The target was a TetR family transcriptional regulator from Bacteroidota.

Target sequence: MLSNVTFKVSQSACLKDPTESELGKRILSESINLLDEIGLEQFTFKKLALAMGSTEASVYRYFENKHKLLVYLVNWYWCWLQNRILITTYNHSSAFFKLETAIDLLASPIKQDDNFEFIDEKKLYNIIISEGAKVYLVKDVDAENNEGAFLAYKGLCSLISKLILNINPKYKHSHSLASTIIETCHNQIFFSEHLPRLTDVSEDDHESLKEFVLHLTASTIQ

Starting nanobody, numbered sequentially along the chain: QVQLVETGGGLVQAGGSLRLSCAASGNISGMVYLGWYRQAPGKQRELVAAIFKNGLTDYADSVQGRFTISRDNAKNAVYLQMNSLTPEDTAVYFCNAFGSSSGRSSGSGRYWGQGTQVTVSS

Predicted structure:
């Protein structure tokens, strides 16, 4: 039995649900393409509108600014990942198996999900690796948190934290370890590509990353 | 390199018990965890039980309360006691070790046995 067929991203990040219209879906797909190509710093709604053959006004109907767009895309990833963990482990009840699966998904290249054809998950993954932390490393983070911008991230962290506690109910740092696992998987990939002296992980060596994170996690929770 | 050899499989009637043993050729005391997986025909390999270096255990819900994993570092072995067996427990059971064999290694590795067949008849 699958617990989720689809999911909704928090409305705090958008003015109108972009998944409910063809224009909104085009905004998401073209934003992912452009963000992957030029990065967040150079990204503007003017450049997006030009790439789409559309207007800035059309984009502003869905997103207040590029930060809110990034928050939406990052939240989509966190929701997707949480659902993939639940679906993949649905018939497997061991907490440790579920934790291994979560690490595997975090450390692996994303495969295209047919339910979301307008999302290029590979390009989105690249954006998560390079820009994802910028959703919460901002001055307005407390206000955005109060609006529910990080519910998906908190949900994923809570899922992993509960798996840790099911293995060791006396472990005192379950949320900290959960968020460390999530961030370390992505940071190690980034280091392997850009700052190789900060990691033992080789570029595109996802198996060594999985082994490192699993070793860290399993050694720490006991 | 650690080699793992499973013994104790066989045919048993429903409600019966079996004890699986896994003998290791290398030192397992430094391993992060040891485990038993099983694979039934046409099914994915699934974790049955894991035991961590400090003795914590984790079990699949389907075997909780019926199966017990244990380890004996002096004998360099890991065991699976399987009680109240049902036909759904029929599978090839694989021993698994994860982590450094010496405890000093910077890397980790996963080692598998060749498996032992368990068949539970109704």
């Amino acid at each position: 039995m699958l617990s989720n067929v689809t999911f909704k991203v928090s409305q705090s990040a958008c003015l109108k649900d972009p998944t409910e219209s063809e224009l909104g879906k085009r905004i998401l797909s073209e934003s992912i393409n452009l963000l992957d190509e030029i990065g967040l710093e150079q990204f503007t709604f003017k450049k997006l509108a030009l790439a789409m053959g559309s207007t800035e006004a059309s984009v502003y109907r869905y997103f207040e600014n590029k930060h809110k767009l990034l928050v939406y895309l990052v939240n989509w990833y966190w929701c997707w990942l949480q659902n993939r963990i639940l679906i993949t482990t649905y018939n497997h009840s061991s907490a440790f198996f579920k934790l291994e699966t979560a690490i595997d998904l975090l450390a692996s290249p994303i495969k295209q999900d047919d339910n979301f054809e307008f999302i290029d998950e590979k390009k989105l993954y690249n954006i998560i690796i390079s820009e994802g932390a910028k959703v919460y490393l901002v001055k307005d983070v407390d206000a955005e948190n109060n609006e529910g911008a990080f519910l998906a991230y908190k949900g994923l962290c809570s899922l992993i934290s509960k798996l840790i506690l099911n293995i060791n109910p006396k472990y005192k740092h379950s949320h900290s370890l959960a968020s460390t696992i999530i961030e370390t998987c992505h940071n190690q990939i980034f280091f392997s590509e850009h700052l190789p002296r900060l990691t033992d992980v080789s570029e595109d060596d996802h198996e060594s990353l999985k082994e490192f994170v699993l070793h860290l996690t399993a050694s720490t929770i006991q | 390199q650690v080699q793992l050899v499973e013994t104790g499989g066989g045919l048993v009637q429903a409600g019966g018990s079996l004890r699986l043993s896994c003998a290791a050729s290398g030192n397992i005391s430094g391993m992060v965890y040891l485990g038993w997986y099983r694979q039934a025909p046409g099914k994915q390999r699934e974790l049955v039980a894991a035991i961590f270096k400090n003795g914590l255990t984790d079990y699949a819900d389907s075997v909780q309360g019926r199966f017990t994993i244990s380890r004996d570092n002096a004998k360099n072995a890991v065991y699976l006691q399987m009680n109240s067996l049902t036909p759904e427990d029929t599978a090839v059971y694989f021993c698994n070790a994860f982590g450094s064999s010496s405890g000093r290694s910077s890397g980790s590795g996963r080692y598998w046995g060749q498996g032992t067949q368990v068949t539970v008849s109704s």

The structures and binding effects that follow all came from prediction, and none was measured.

We begin with G30S/N54S/S108A. Set against the starting design, its predicted binding was superior. In the binder's CDR2, the smaller S54 kept asparagine's packing and backbone hydrogen bond with target Q222. Binder position 30 still had no steady partner, and A108 only grazed target H215. The contacts did not explain the gain, but all three mutations were carried forward as the new parent.

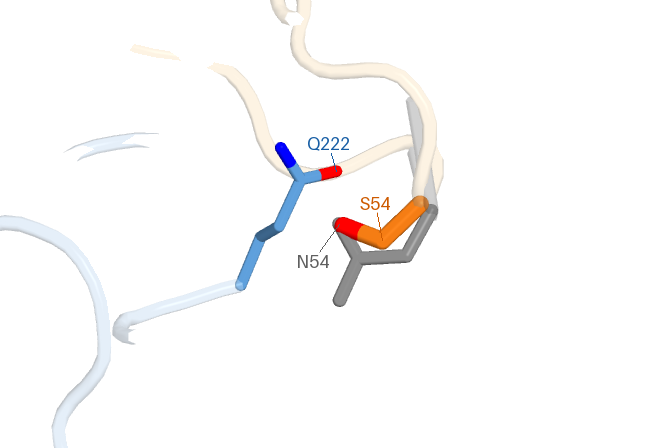
Binder N54S beside target Q222, with the old side chain gray, the new one orange and the target blue. Dashes in these pictures mark polar contacts in a single prediction; the discussion ignores those that don't recur across predictions.

Predicted binding after L56T/G99Y/S105L was far weaker, and the model could not place the mutant reliably. In the parent, L56 lay against target N168 and Q222, G99 brushed target H215, and S105 had no steady contact. Shortening the leucine may have cost packing, or tyrosine may have crowded the helix.

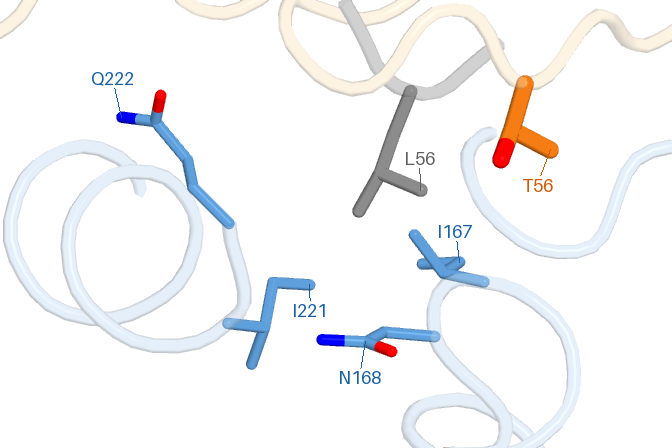
Binder L56T with target I167, N168, I221 and Q222.

Y33F/D58K sent modelled binding far below the parent's. Binder F33 still packed against target F96, L214 and A218. Binder D58, however, had hydrogen-bonded to target S94 and the backbone of A95 and F96, and lysine abandoned these for target N166 and I167. Aspartate suits the exposed backbone amides at the start of a helix, so its loss was a plausible cause, though the missing tyrosine hydroxyl may also have mattered.

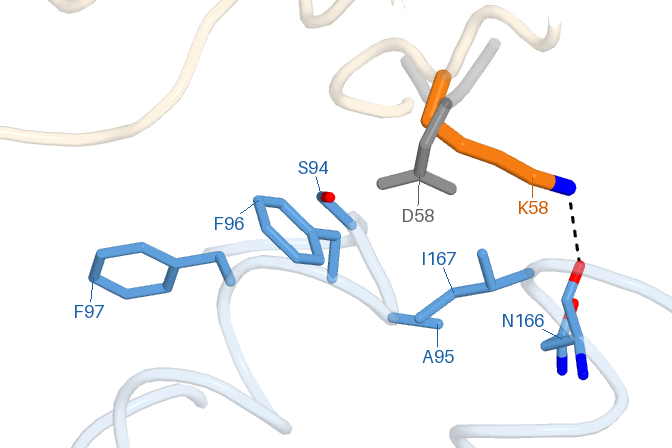
Binder D58K with target S94, A95, F96, N166 and I167.

K53Q/S54K/D58S was indistinguishable from the parent in predicted binding and was not kept. Binder positions 53 and 54 retained their backbone hydrogen bonds to target Q222, while S58 kept only the bond to the target's F96 backbone. A small polar residue apparently could stand in for aspartate, unless the other mutations masked a loss.

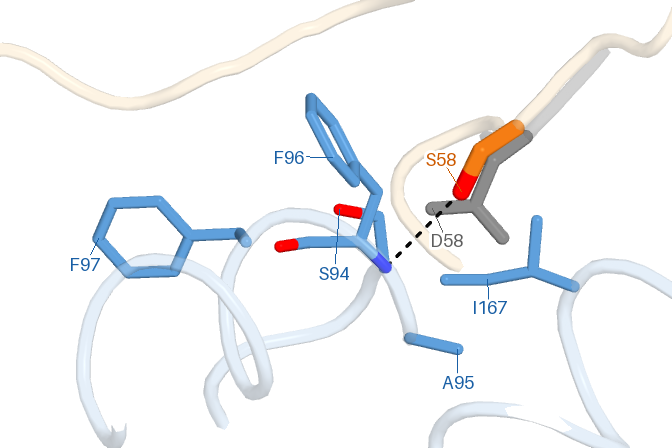
Binder D58S near target S94, A95 and F96.

Binding after Y33N/L56D/S105A was computed to be far weaker than the parent's, with no dependable pose. Binder Y33 had covered target F96, L214 and A218, and L56 had rested on target N168 and Q222. Smaller, more polar side chains probably made poor substitutes for that ring and that leucine.

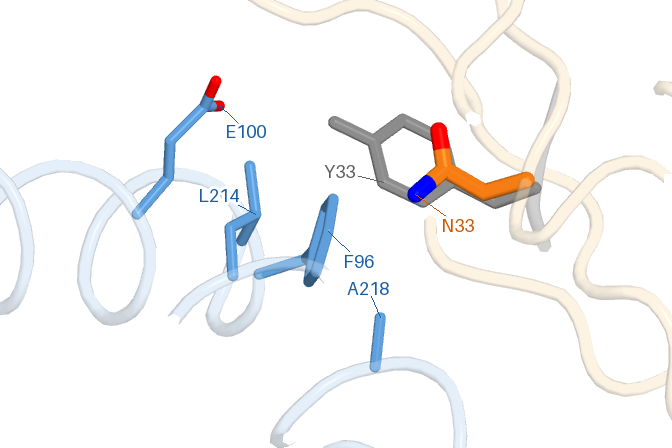
Binder Y33N, laid onto the parent's pose, with target F96, E100, L214 and A218.

With L56F/D58L, predicted binding fell far below the parent's, and no convincing complex emerged. A leucine side chain at binder position 58 could not supply aspartate's hydrogen bonds around target S94, and phenylalanine may have fitted poorly beside target N168 and Q222. Either could have been responsible.

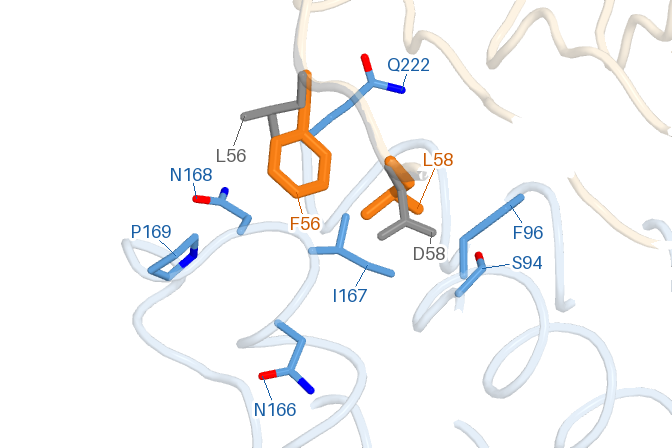
Binder L56F/D58L, laid onto the parent's pose, with target S94, F96, N168 and Q222.

Compared with the parent, V32L/K53R/F98Y was predicted to be inferior. Binder L32 traded target A218 for S219, and R53 kept its backbone bond to target Q222. In CDR3, Y98 gained hydrogen bonds to the backbone of target E211 and H215 but stopped packing against them. Elsewhere, binder Y33 and F52 lost target A218, and Y37 lost its bond to target E100. The larger side chains seemed to have disturbed the surrounding fit.

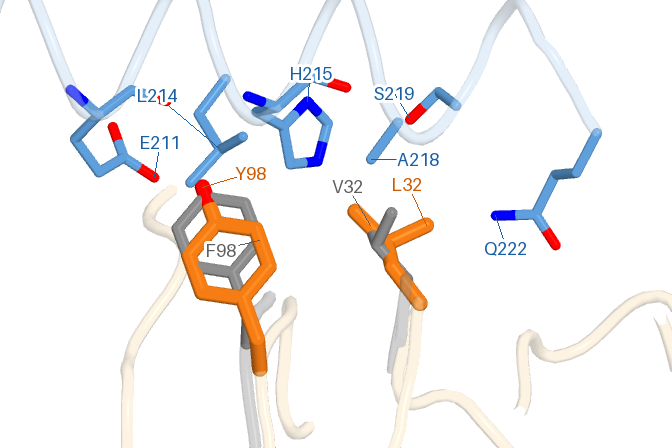
Binder V32L/F98Y with target E211, L214, H215, A218 and S219.

Expected binding after S30G/V32I/L34T was about the same, so the parent stayed. Binder I32, beta-branched like valine, preserved the packing against target H215 and A218 and the backbone bond to Q222. Binder positions 30 and 34 had no lasting target contact before or after.

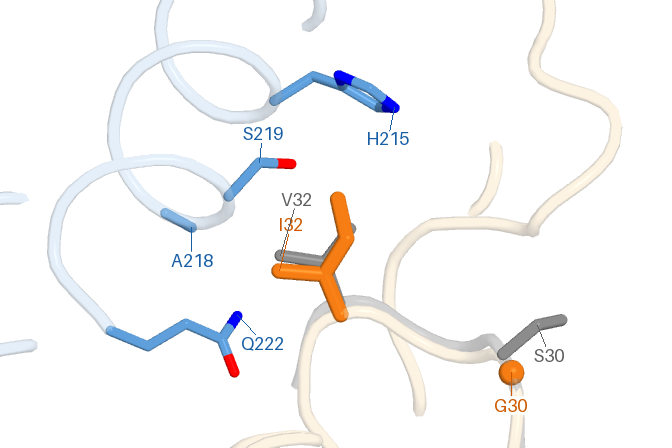
Binder S30G/V32I with target H215, A218, S219 and Q222.

V32Y/F98Y took computed binding down sharply from the parent and left the pose uncertain. Binder V32 and F98 had both sat against the target helix carrying H215. Enlarging both may have demanded more room than that surface offered.

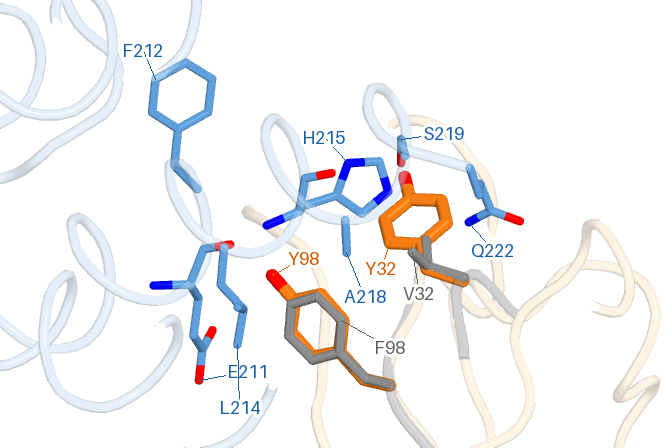
Binder V32Y/F98Y, laid onto the parent's pose, with target E211, L214, H215 and A218.

Set against the parent, V32I/D58H/F98L was far inferior in predicted binding. Binder I32 kept its contacts and added target S219. Binder H58 still bonded to target S94 and reached I167, but lost the backbone bonds to A95 and F96. Binder L98 held target L214 while releasing E211 and H215. In the framework, Q44 gained a bond to target H92, and L47 moved from target F97 to S94. The losses at 58 and 98 looked the likeliest causes.

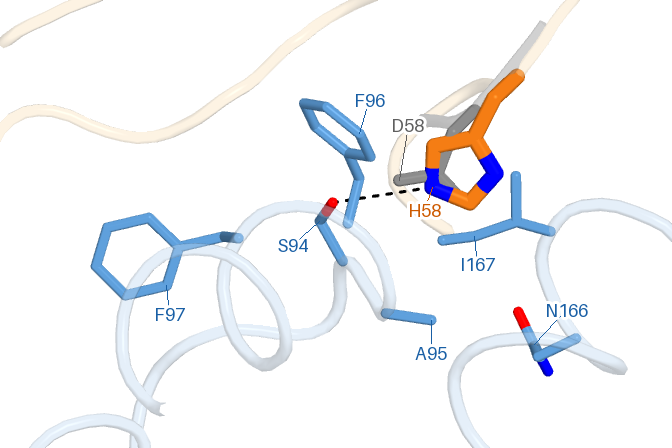
Binder D58H with target S94, A95, F96 and I167.

Predicted binding after S100I/G103D was stronger than the parent's. Serine at binder position 100 had made no steady contact, whereas isoleucine packed against target H215. Binder A108 also settled against that histidine as V32 left it, and position 103 remained without a partner. Nonpolar cover for the histidine ring was a reasonable explanation, although neither mutation was tested alone. Both were carried forward in the new parent.

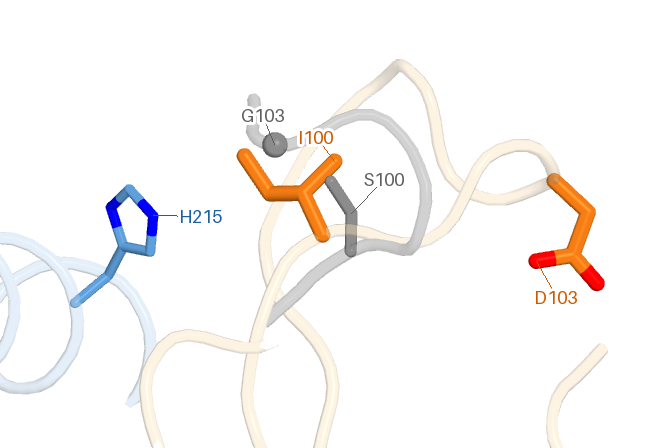
Binder S100I/G103D with target H215.

F98L/S102R/G109V lowered modelled binding relative to this new parent. Binder L98 lost target E211, which V109, like the glycine before it, only skimmed, and R102 found no steady partner. Binder V32 and Y33 both lost target A218, and Y33 lost a hydrogen bond to target E100. New packing against target H92, S94 and H215 apparently did not compensate.

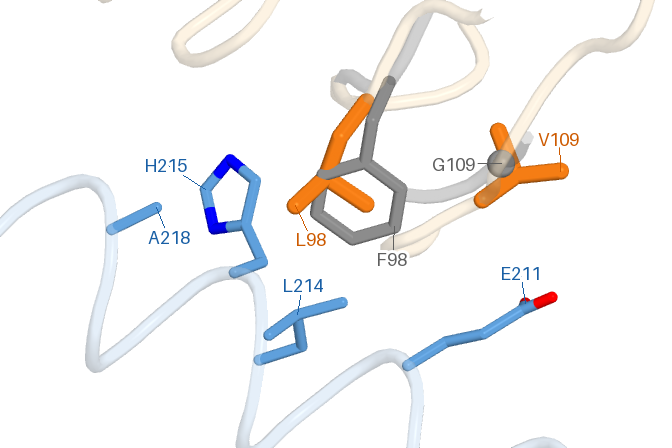
Binder F98L/G109V with target E211, L214, H215 and A218.

Binding after V32A/Y33R/R104K was predicted to be far weaker than the parent's, with no reliable placement. Binder R104 had made no steady contact, so suspicion fell on CDR1. There, alanine offered less surface to target A218, and arginine put a charge where a ring had met target F96 and L214.

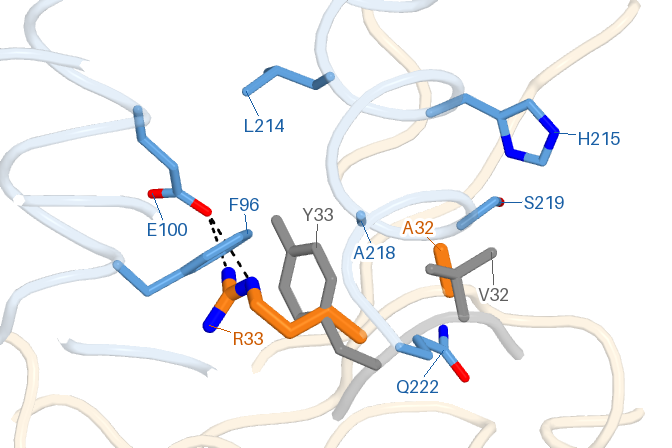
Binder V32A/Y33R, laid onto the parent's pose, with target F96, E100, L214 and A218.

Against the parent, Y33L/F98Y/R104L was far inferior in computed binding. Binder L33 kept target F96 but lost L214, A218 and the bond to E100. Binder Y98 again bonded to the backbone of target E211 and H215, L104 had no steady contact, and V32 lost its backbone bond to target Q222. Extra packing by binder F52 and D58 seemed too little to offset the losses.

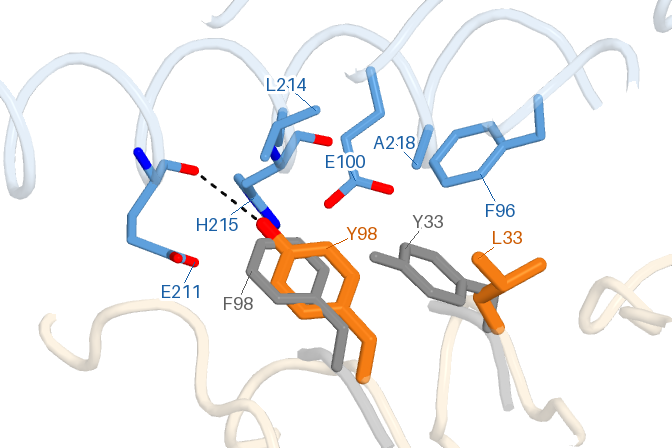
Binder Y33L/F98Y with target F96, E100, E211, L214, H215 and A218.

The best design overall therefore carried G30S/N54S/S100I/G103D/S108A. It was predicted to bind far better than the start, with moderate confidence in the modelled interface.

Final sequence: QVQLVETGGGLVQAGGSLRLSCAASGNISSMVYLGWYRQAPGKQRELVAAIFKSGLTDYADSVQGRFTISRDNAKNAVYLQMNSLTPEDTAVYFCNAFGISSDRSSGAGRYWGQGTQVTVSS

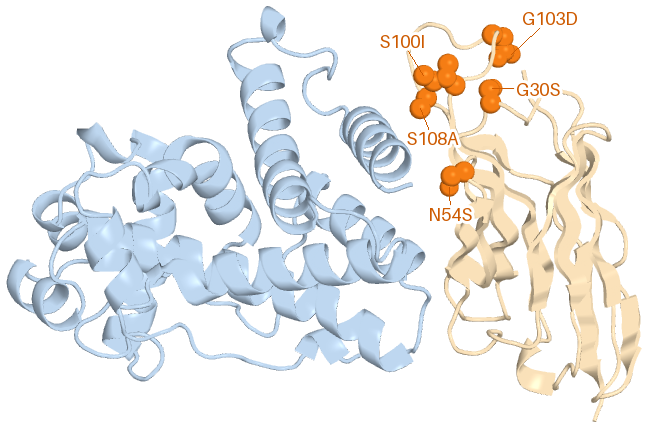
The final complex, with the target pale blue, the binder pale orange and the side chains that differ from the start as orange spheres.

So what did this target want? Mutations always came in groups, so the lessons for single positions are inferences. The predictions favored tyrosine at binder position 33, covering target F96, L214 and A218 while bonding to E100, and phenylalanine at 98, against target E211, L214 and H215. They favored leucine at 56, valine or isoleucine at 32, and a small hydrogen-bond acceptor at 58, aspartate or perhaps serine, facing the target backbone at F96. A nonpolar side chain at binder position 100 appeared useful against target H215.

Binder positions 53 and 54, which held target Q222 through backbone bonds, seemed more permissive. Binder Y37, L47, F52, D61 and R110 also contributed contacts, including R110's salt bridge to target E100, but were never varied. The predictions argued against replacing binder Y33, L56 or F98, against a bulky residue at 58 or an aromatic one at 32, and against trading established packing for extra hydrogen bonds.